# Minibinder mutations against a Chloroflexota carboxymuconolactone decarboxylase family protein

Target sequence: MDTREARLERGRARRRELWGPEPPLDPSDPAYELQELMTEVLFGEVWSRPGLDVRSREIATLAALTVLGREPQLRSHIQAALNIGLTRQEITEILMQMAFYGGLPAALNALRVAREVFTERGIQAERLS

Starting binder sequence: SDDDDPDTPEGQDRMASERLTLGLAQLYYKYYFGIVVRRNPQLAQESIDALRDFAEEAIDPETAAKARELVEKMERVLAAYLGNGGAPLN

Modelled complex:
Amino acid sequence: MDTREARLERGRARRRELWGPEPPLDPSDPAYELQELMTEVLFGEVWSRPGLDVRSREIATLAALTVLGREPQLRSHIQAALNIGLTRQEITEILMQMAFYGGLPAALNALRVAREVFTERGIQAERLS
Amino acid sequence: SDDDDPDTPEGQDRMASERLTLGLAQLYYKYYFGIVVRRNPQLAQESIDALRDFAEEAIDPETAAKARELVEKMERVLAAYLGNGGAPLN
Repeated sequence: MDTREARLERGRARRRELWGPEPPLDPSDPAYELQELMTEVLFGEVWSRPGLDVRSREIATLAALTVLGREPQLRSHIQAALNIGLTRQEITEILMQMAFYGGLPAALNALRVAREVFTERGIQAERLS
Repeated sequence: SDDDDPDTPEGQDRMASERLTLGLAQLYYKYYFGIVVRRNPQLAQESIDALRDFAEEAIDPETAAKARELVEKMERVLAAYLGNGGAPLN
């Protein structure tokens, strides 16, 4: 039987794959219960289903966050995308494509966020010869 | 040293990103903006505003100038639509 503890453990393992080690959640944080729910259900159940791999789930997530304009979450997921092996070019292509689904403002904002992350991580565009 | 200086690797990278952004906006204008104006004139105005902000912040002078020119083209298309029964521009 799949217990809550098992779902949380799976969710934490998935989060480590995406973002590496993270500080423990503060139980007094107003968002604590929501963060536990996301770990248990979003990452422990949805992201752990075998029908779609982590890379493909991250691509879908980047697209959704771009269209919805969720910049803090978009920034976090761009970092996760880089950690699991998506390239700067692949991330840029995903975000550019969203201009035609979510509008130009959403795409331009997302591209700005991505450049900020790339700069912070020392990742520059590959020059063509 | 920082990405505001065109003579640094960071500044060169920023300008490369700006050229890519301009290319996206040009493609959007050429093939899709007319549809956006008819179906969602508020999104059309928001698209103009976003590109104007981009043009004001761009450090590559050629990119900034081309982005401003594109803003003007988009403004004319939206104004023509609004003048045929739409709300005035802000």

All structures and binding effects described here are computed, and confirming them would take experiments.

## Ala25Leu

With Ala25Leu, the binder is predicted to bind far less tightly than the starting design. Ala25, in the binder's first helix, only grazes target Leu104, and with leucine the complex cannot be modelled reliably. There may be too little room for a larger side chain. The starting design remains the running best.

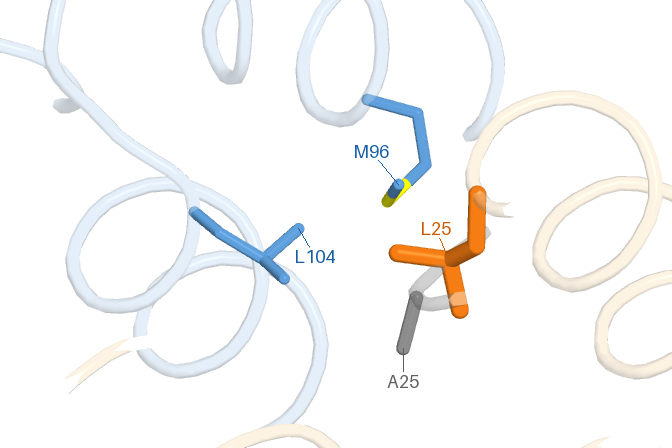
Ala25Leu beside target Met96 and Leu104, with the old side chain gray, the new one orange and target residues blue. The close-ups each come from a single predicted structure, whose polar contacts are dashed; the description keeps to bonds found in a majority of the models.

## Tyr32Gly

Relative to the running best, Tyr32Gly reduces predicted binding. Binder Tyr32, further along the first helix, rests against target Phe100, whereas the variant's placement is uncertain. Glycine removes that side-chain contact and tends to loosen helices, and either effect could explain the loss. The mutation is dropped.

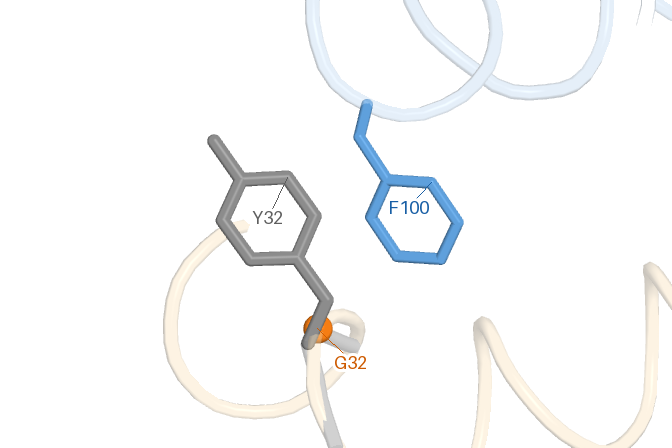
Tyr32Gly with target Phe100.

## Tyr32Gln

In the Tyr32Gln variant, the binder's modelled hold on the target is stronger. Glutamine lies against target Phe100 as tyrosine did, so the contacts alone do not explain the gain. Taken with the glycine result, this suggests that the position needs a side chain but not a ring. This design becomes the running best.

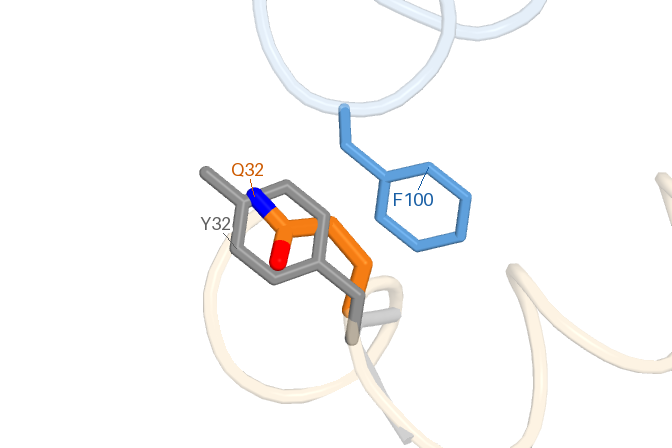
Tyr32Gln with target Phe100.

## Asp3Ser, Glu10Ala, Gln32Ile and Ala50Thr

The variant combining Asp3Ser, Glu10Ala, Gln32Ile and Ala50Thr is, as modelled, a much weaker binder, with no dependable position on the target. In the running best, the binder's loop residue Asp3 forms a salt bridge with target Arg115, and Glu10 in the first helix brushes target Gln124. Binder Gln32 meets target Phe100, and Ala50 in the second helix meets target Pro105. Losing the salt bridge is a plausible cost, but no single mutation can be blamed. None is kept.

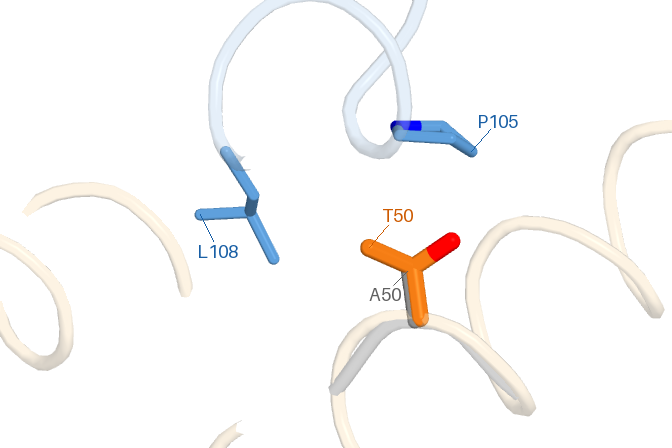
Ala50Thr near target Pro105 and Leu108, with the variant laid onto the earlier design's pose.

## Tyr28Ile

Tyr28Ile is predicted to impair binding severely. From the binder's first helix, Tyr28 spans target Ala99, Phe100 and Leu104, while the isoleucine variant cannot be placed with confidence. Isoleucine is hydrophobic too, but its shorter, branched side chain probably cannot cover this patch as a flat ring does. Tyr28 stays.

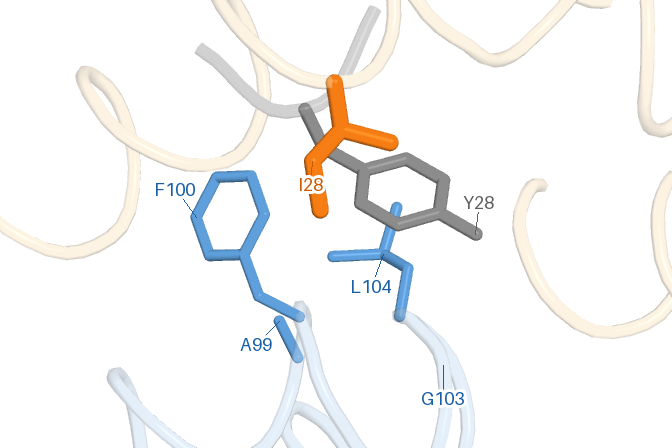
Tyr28Ile among target Ala99, Phe100, Gly103 and Leu104.

## Thr21Tyr

Between Thr21Tyr and the running best, the predicted binding advantage goes to the running best by a wide margin. Thr21, in the binder's first helix, just reaches target Leu108 and Leu111, and tyrosine leaves the binding arrangement unresolved. As at binder position 25, a light contact may mark a space too tight for a bulky replacement. Thr21 stays.

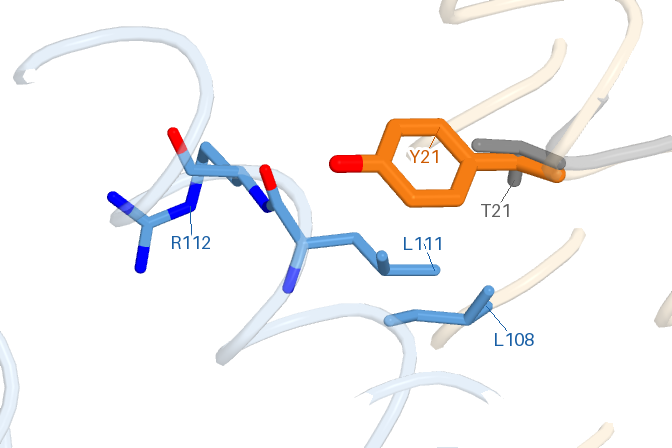
Thr21Tyr near target Leu108, Leu111 and Arg112, with the variant superimposed on the earlier design's pose.

## Leu43His

With Leu43His, the binder is expected to bind much less tightly. Leu43, in its second helix, sits against target Pro105, and the histidine variant yields no trustworthy model of the complex. Proline's nonpolar ring likely suits a flexible hydrocarbon better than a polar imidazole that needs hydrogen-bond partners. The mutation is dropped.

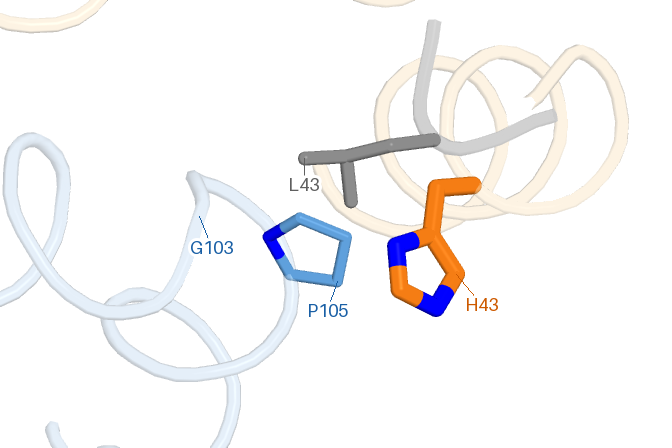
Leu43His beside target Gly103 and Pro105.

## Leu20Met, Thr21Ile, Leu24Phe and Ser47Leu

Together, Leu20Met, Thr21Ile, Leu24Phe and Ser47Leu sharply reduce computed binding, and the variant's position on the target is unclear. In the running best's first helix, Leu20 contacts target Thr92 and Met96, Thr21 skims target Leu108 and Leu111, and Leu24 nestles against target Met96, Ala99 and Leu104. Ser47, in the binder's second helix, meets target Leu104 and Pro105. The replacements are hydrophobic but longer or bulkier, so they may overfill the interface, though their separate effects are unknown. All are discarded.

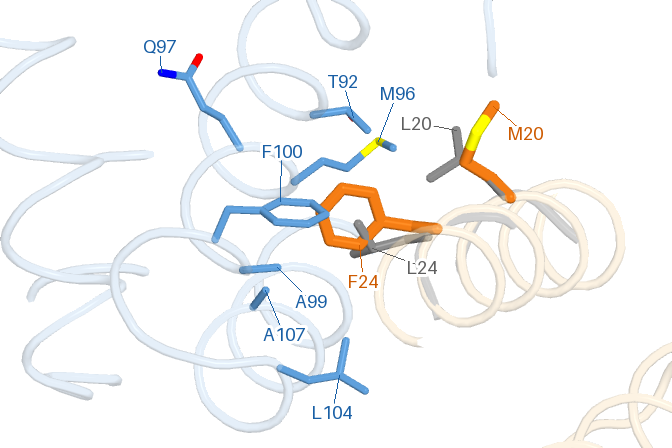
Leu24Phe and Leu20Met laid onto the earlier design's pose, with target residues including Thr92, Met96, Phe100 and Leu104.

## Leu24Val

In the Leu24Val variant, the binder's predicted hold is weaker. Valine keeps leucine's contact with target Met96 but no longer reaches target Ala99 or Leu104. Nearby, binder Ala25 settles against target Leu104, and binder Tyr28 trades target Phe100 for Gly103. The shorter side chain seems to leave a gap that these shifts do not make up for. Leu24 stays.

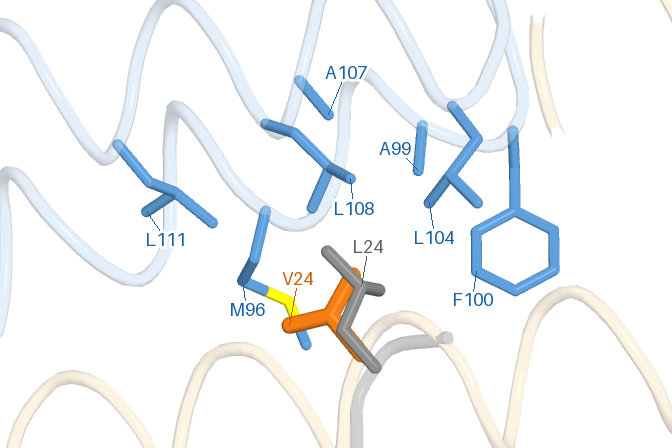
Leu24Val with surrounding target residues, including Met96, Ala99, Phe100 and Leu104.

## Ser17His

The Ser17His variant, modelled with the target, appears to be a stronger binder. Ser17, in the binder's first helix, hydrogen-bonds to target Arg88, whereas histidine gives up that bond and lies against target Leu111 and Arg115. The ring's broader contact with leucine and the long arginine side chain probably outweighs the lost bond. This design, carrying Gln32 and His17, becomes the running best.

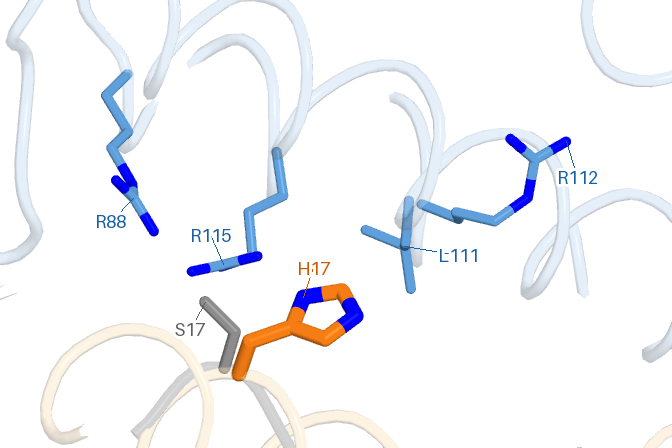
Ser17His among target Arg88, Leu111, Arg112 and Arg115.

## Glu46Asp

Glu46Asp probably makes no appreciable difference to predicted binding. At this position in the binder's second helix, both acids make only glancing contact with target Pro105. Shortening a peripheral side chain while keeping its charge appears to matter little. The running best keeps Glu46.

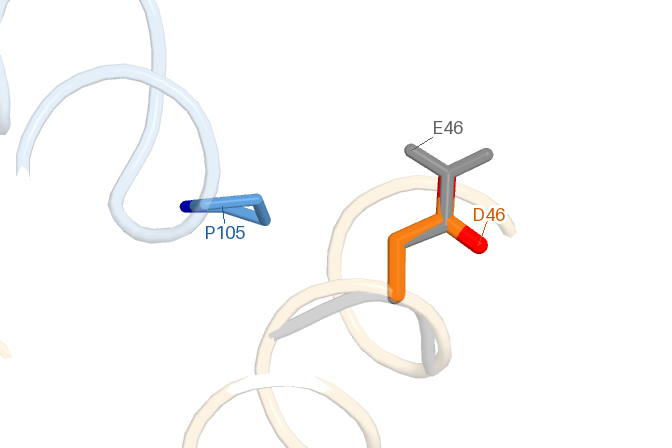
Glu46Asp near target Pro105.

## Arg14Asp

Arg14Asp against the running best gives a large computed binding advantage to the running best. Arg14, in the binder's first helix, lies along target Arg115 despite their like charges. Aspartate forms a salt bridge with that arginine, but binder Asp3 loses its own. The variant thus seems to exchange one bridge for another while giving up packing, and it may crowd negative charge near binder Asp3 and Asp13. Arg14 stays.

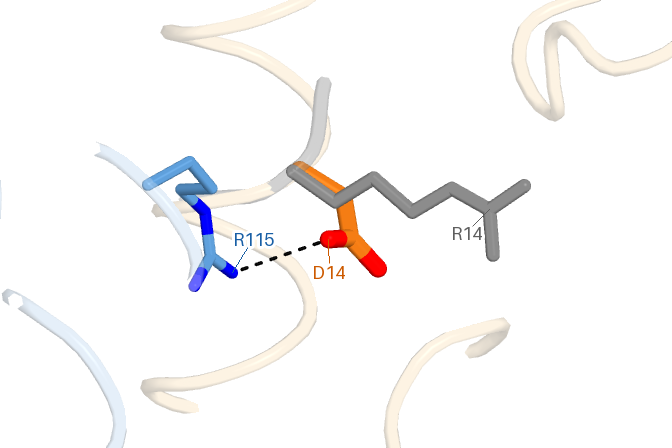
Arg14Asp with target Arg115.

## Ser47Ala

With Ser47Ala, the binder appears in the model to bind less tightly. Serine and alanine at this second-helix position both contact target Leu104 and Pro105. The hydroxyl may contribute something, but the contacts do not reveal what. The mutation is dropped.

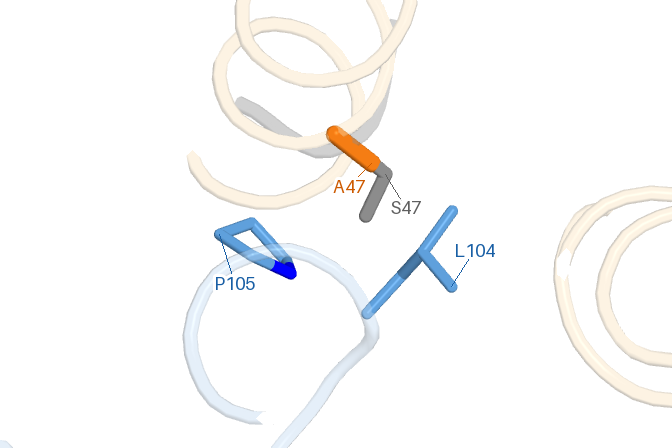
Ser47Ala beside target Leu104 and Pro105.

## Arg14Leu

Relative to the running best, Arg14Leu does essentially nothing to predicted binding. Leucine rests on target Arg115 as arginine did, and binder Leu20 gains contact with target Leu111. Set beside the aspartate result, this suggests that binder position 14 contributes through packing and does not need a positive charge. The running best keeps Arg14.

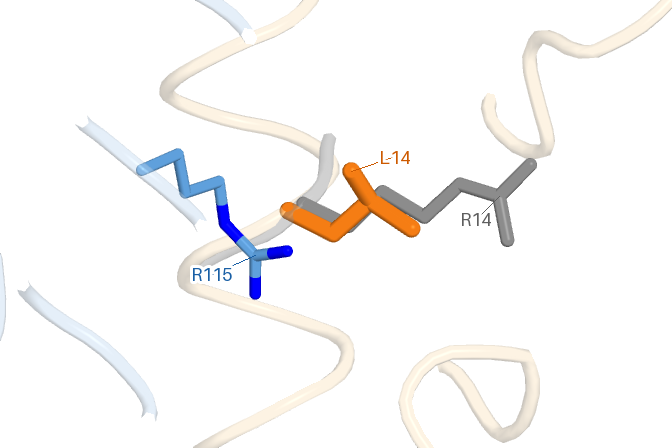
Arg14Leu with target Arg115.

## Thr21Val, Ile35Arg, Ala50Ser and Lys66Arg

In the variant with Thr21Val, Ile35Arg, Ala50Ser and Lys66Arg, the binder's computed hold is stronger. Valine, a nonpolar residue of threonine's size, lightly touches target Leu108 and Leu111, where threonine in the running best brushes only Leu108. Binder Ser50 keeps alanine's contact with target Pro105. Binder positions 35 and 66, in the first and third helices, make no consistent target contact before or after. These small differences do not identify the source of the gain. All four mutations are carried forward into the running best.

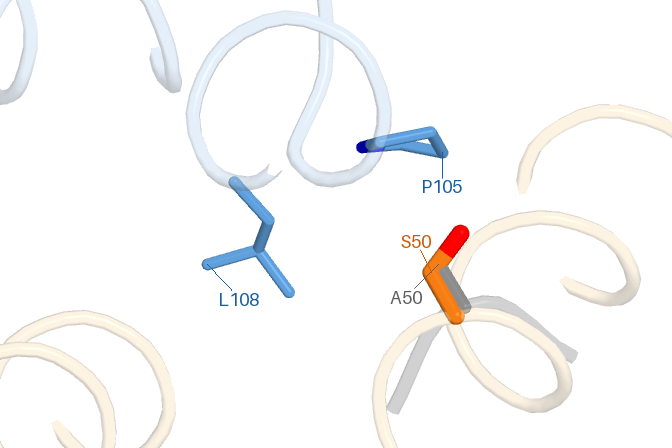
Ala50Ser near target Pro105 and Leu108.

## Leu24Trp

The Leu24Trp variant is, by prediction, a far weaker binder. Tryptophan keeps target Met96 and reaches target Phe100, but loses leucine's contacts with target Ala99 and Leu104. Binder Leu20 also parts from target Met96, and a new hydrogen bond from binder Gln32 to the backbone of target Phe100 does not compensate. With valine apparently too short and tryptophan too bulky, the site seems to select for leucine's shape. Leu24 stays.

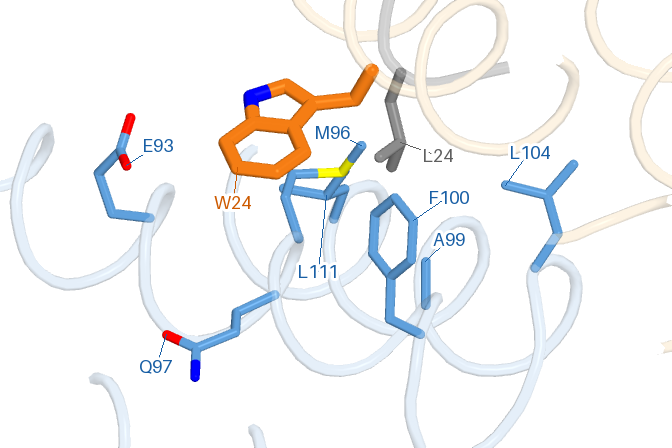
Leu24Trp with surrounding target residues, including Met96, Ala99, Phe100 and Leu104.

## The overall best design

The best design carries Ser17His, Thr21Val, Tyr32Gln, Ile35Arg, Ala50Ser and Lys66Arg. It is predicted to bind far better than the starting design, and its interface is modelled with confidence.

Final binder sequence: SDDDDPDTPEGQDRMAHERLVLGLAQLYYKYQFGRVVRRNPQLAQESIDSLRDFAEEAIDPETAARARELVEKMERVLAAYLGNGGAPLN

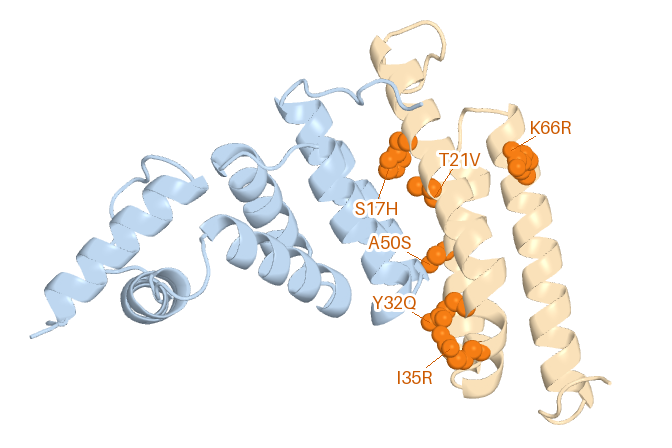
The whole final complex, with the target pale blue, the binder pale orange and the side chains that differ from the start as orange spheres.

## What this target wants from a binder

The predictions favor a closely fitted hydrophobic face on the binder's first helix. Leu20 covers target Thr92, Met96 and Leu111, Leu24 fits against target Met96, Ala99 and Leu104, and Leu27, Tyr28 and Gln32 gather around target Phe100. Leucine is preferred at binder position 24, an aromatic ring at 28 and glutamine at 32, with small side chains at 21 and 25.

Around target Gly103, Leu104 and Pro105, the models favor a nonpolar leucine at binder position 43 and serine over alanine at 47. Serine is accommodated at 50, and either acid serves at 46.

At the charged end, the best model pairs binder Asp3 with target Arg115, and binder Asp13 with target Arg88 and Arg115. Asp13 also contacts target Gln124 and hydrogen-bonds to the backbone of target Ala125, while the backbone of binder Glu10 hydrogen-bonds to target Arg115. Beside these polar contacts, the predictions favor side chains that pack against that arginine: histidine at binder position 17, and arginine or leucine at 14.

The predictions argue against bulky residues at binder positions 21 and 25, shrinking or greatly enlarging Leu24, isoleucine at 28, glycine at 32, histidine at 43, and an extra acid at 14, even one that forms a salt bridge of its own.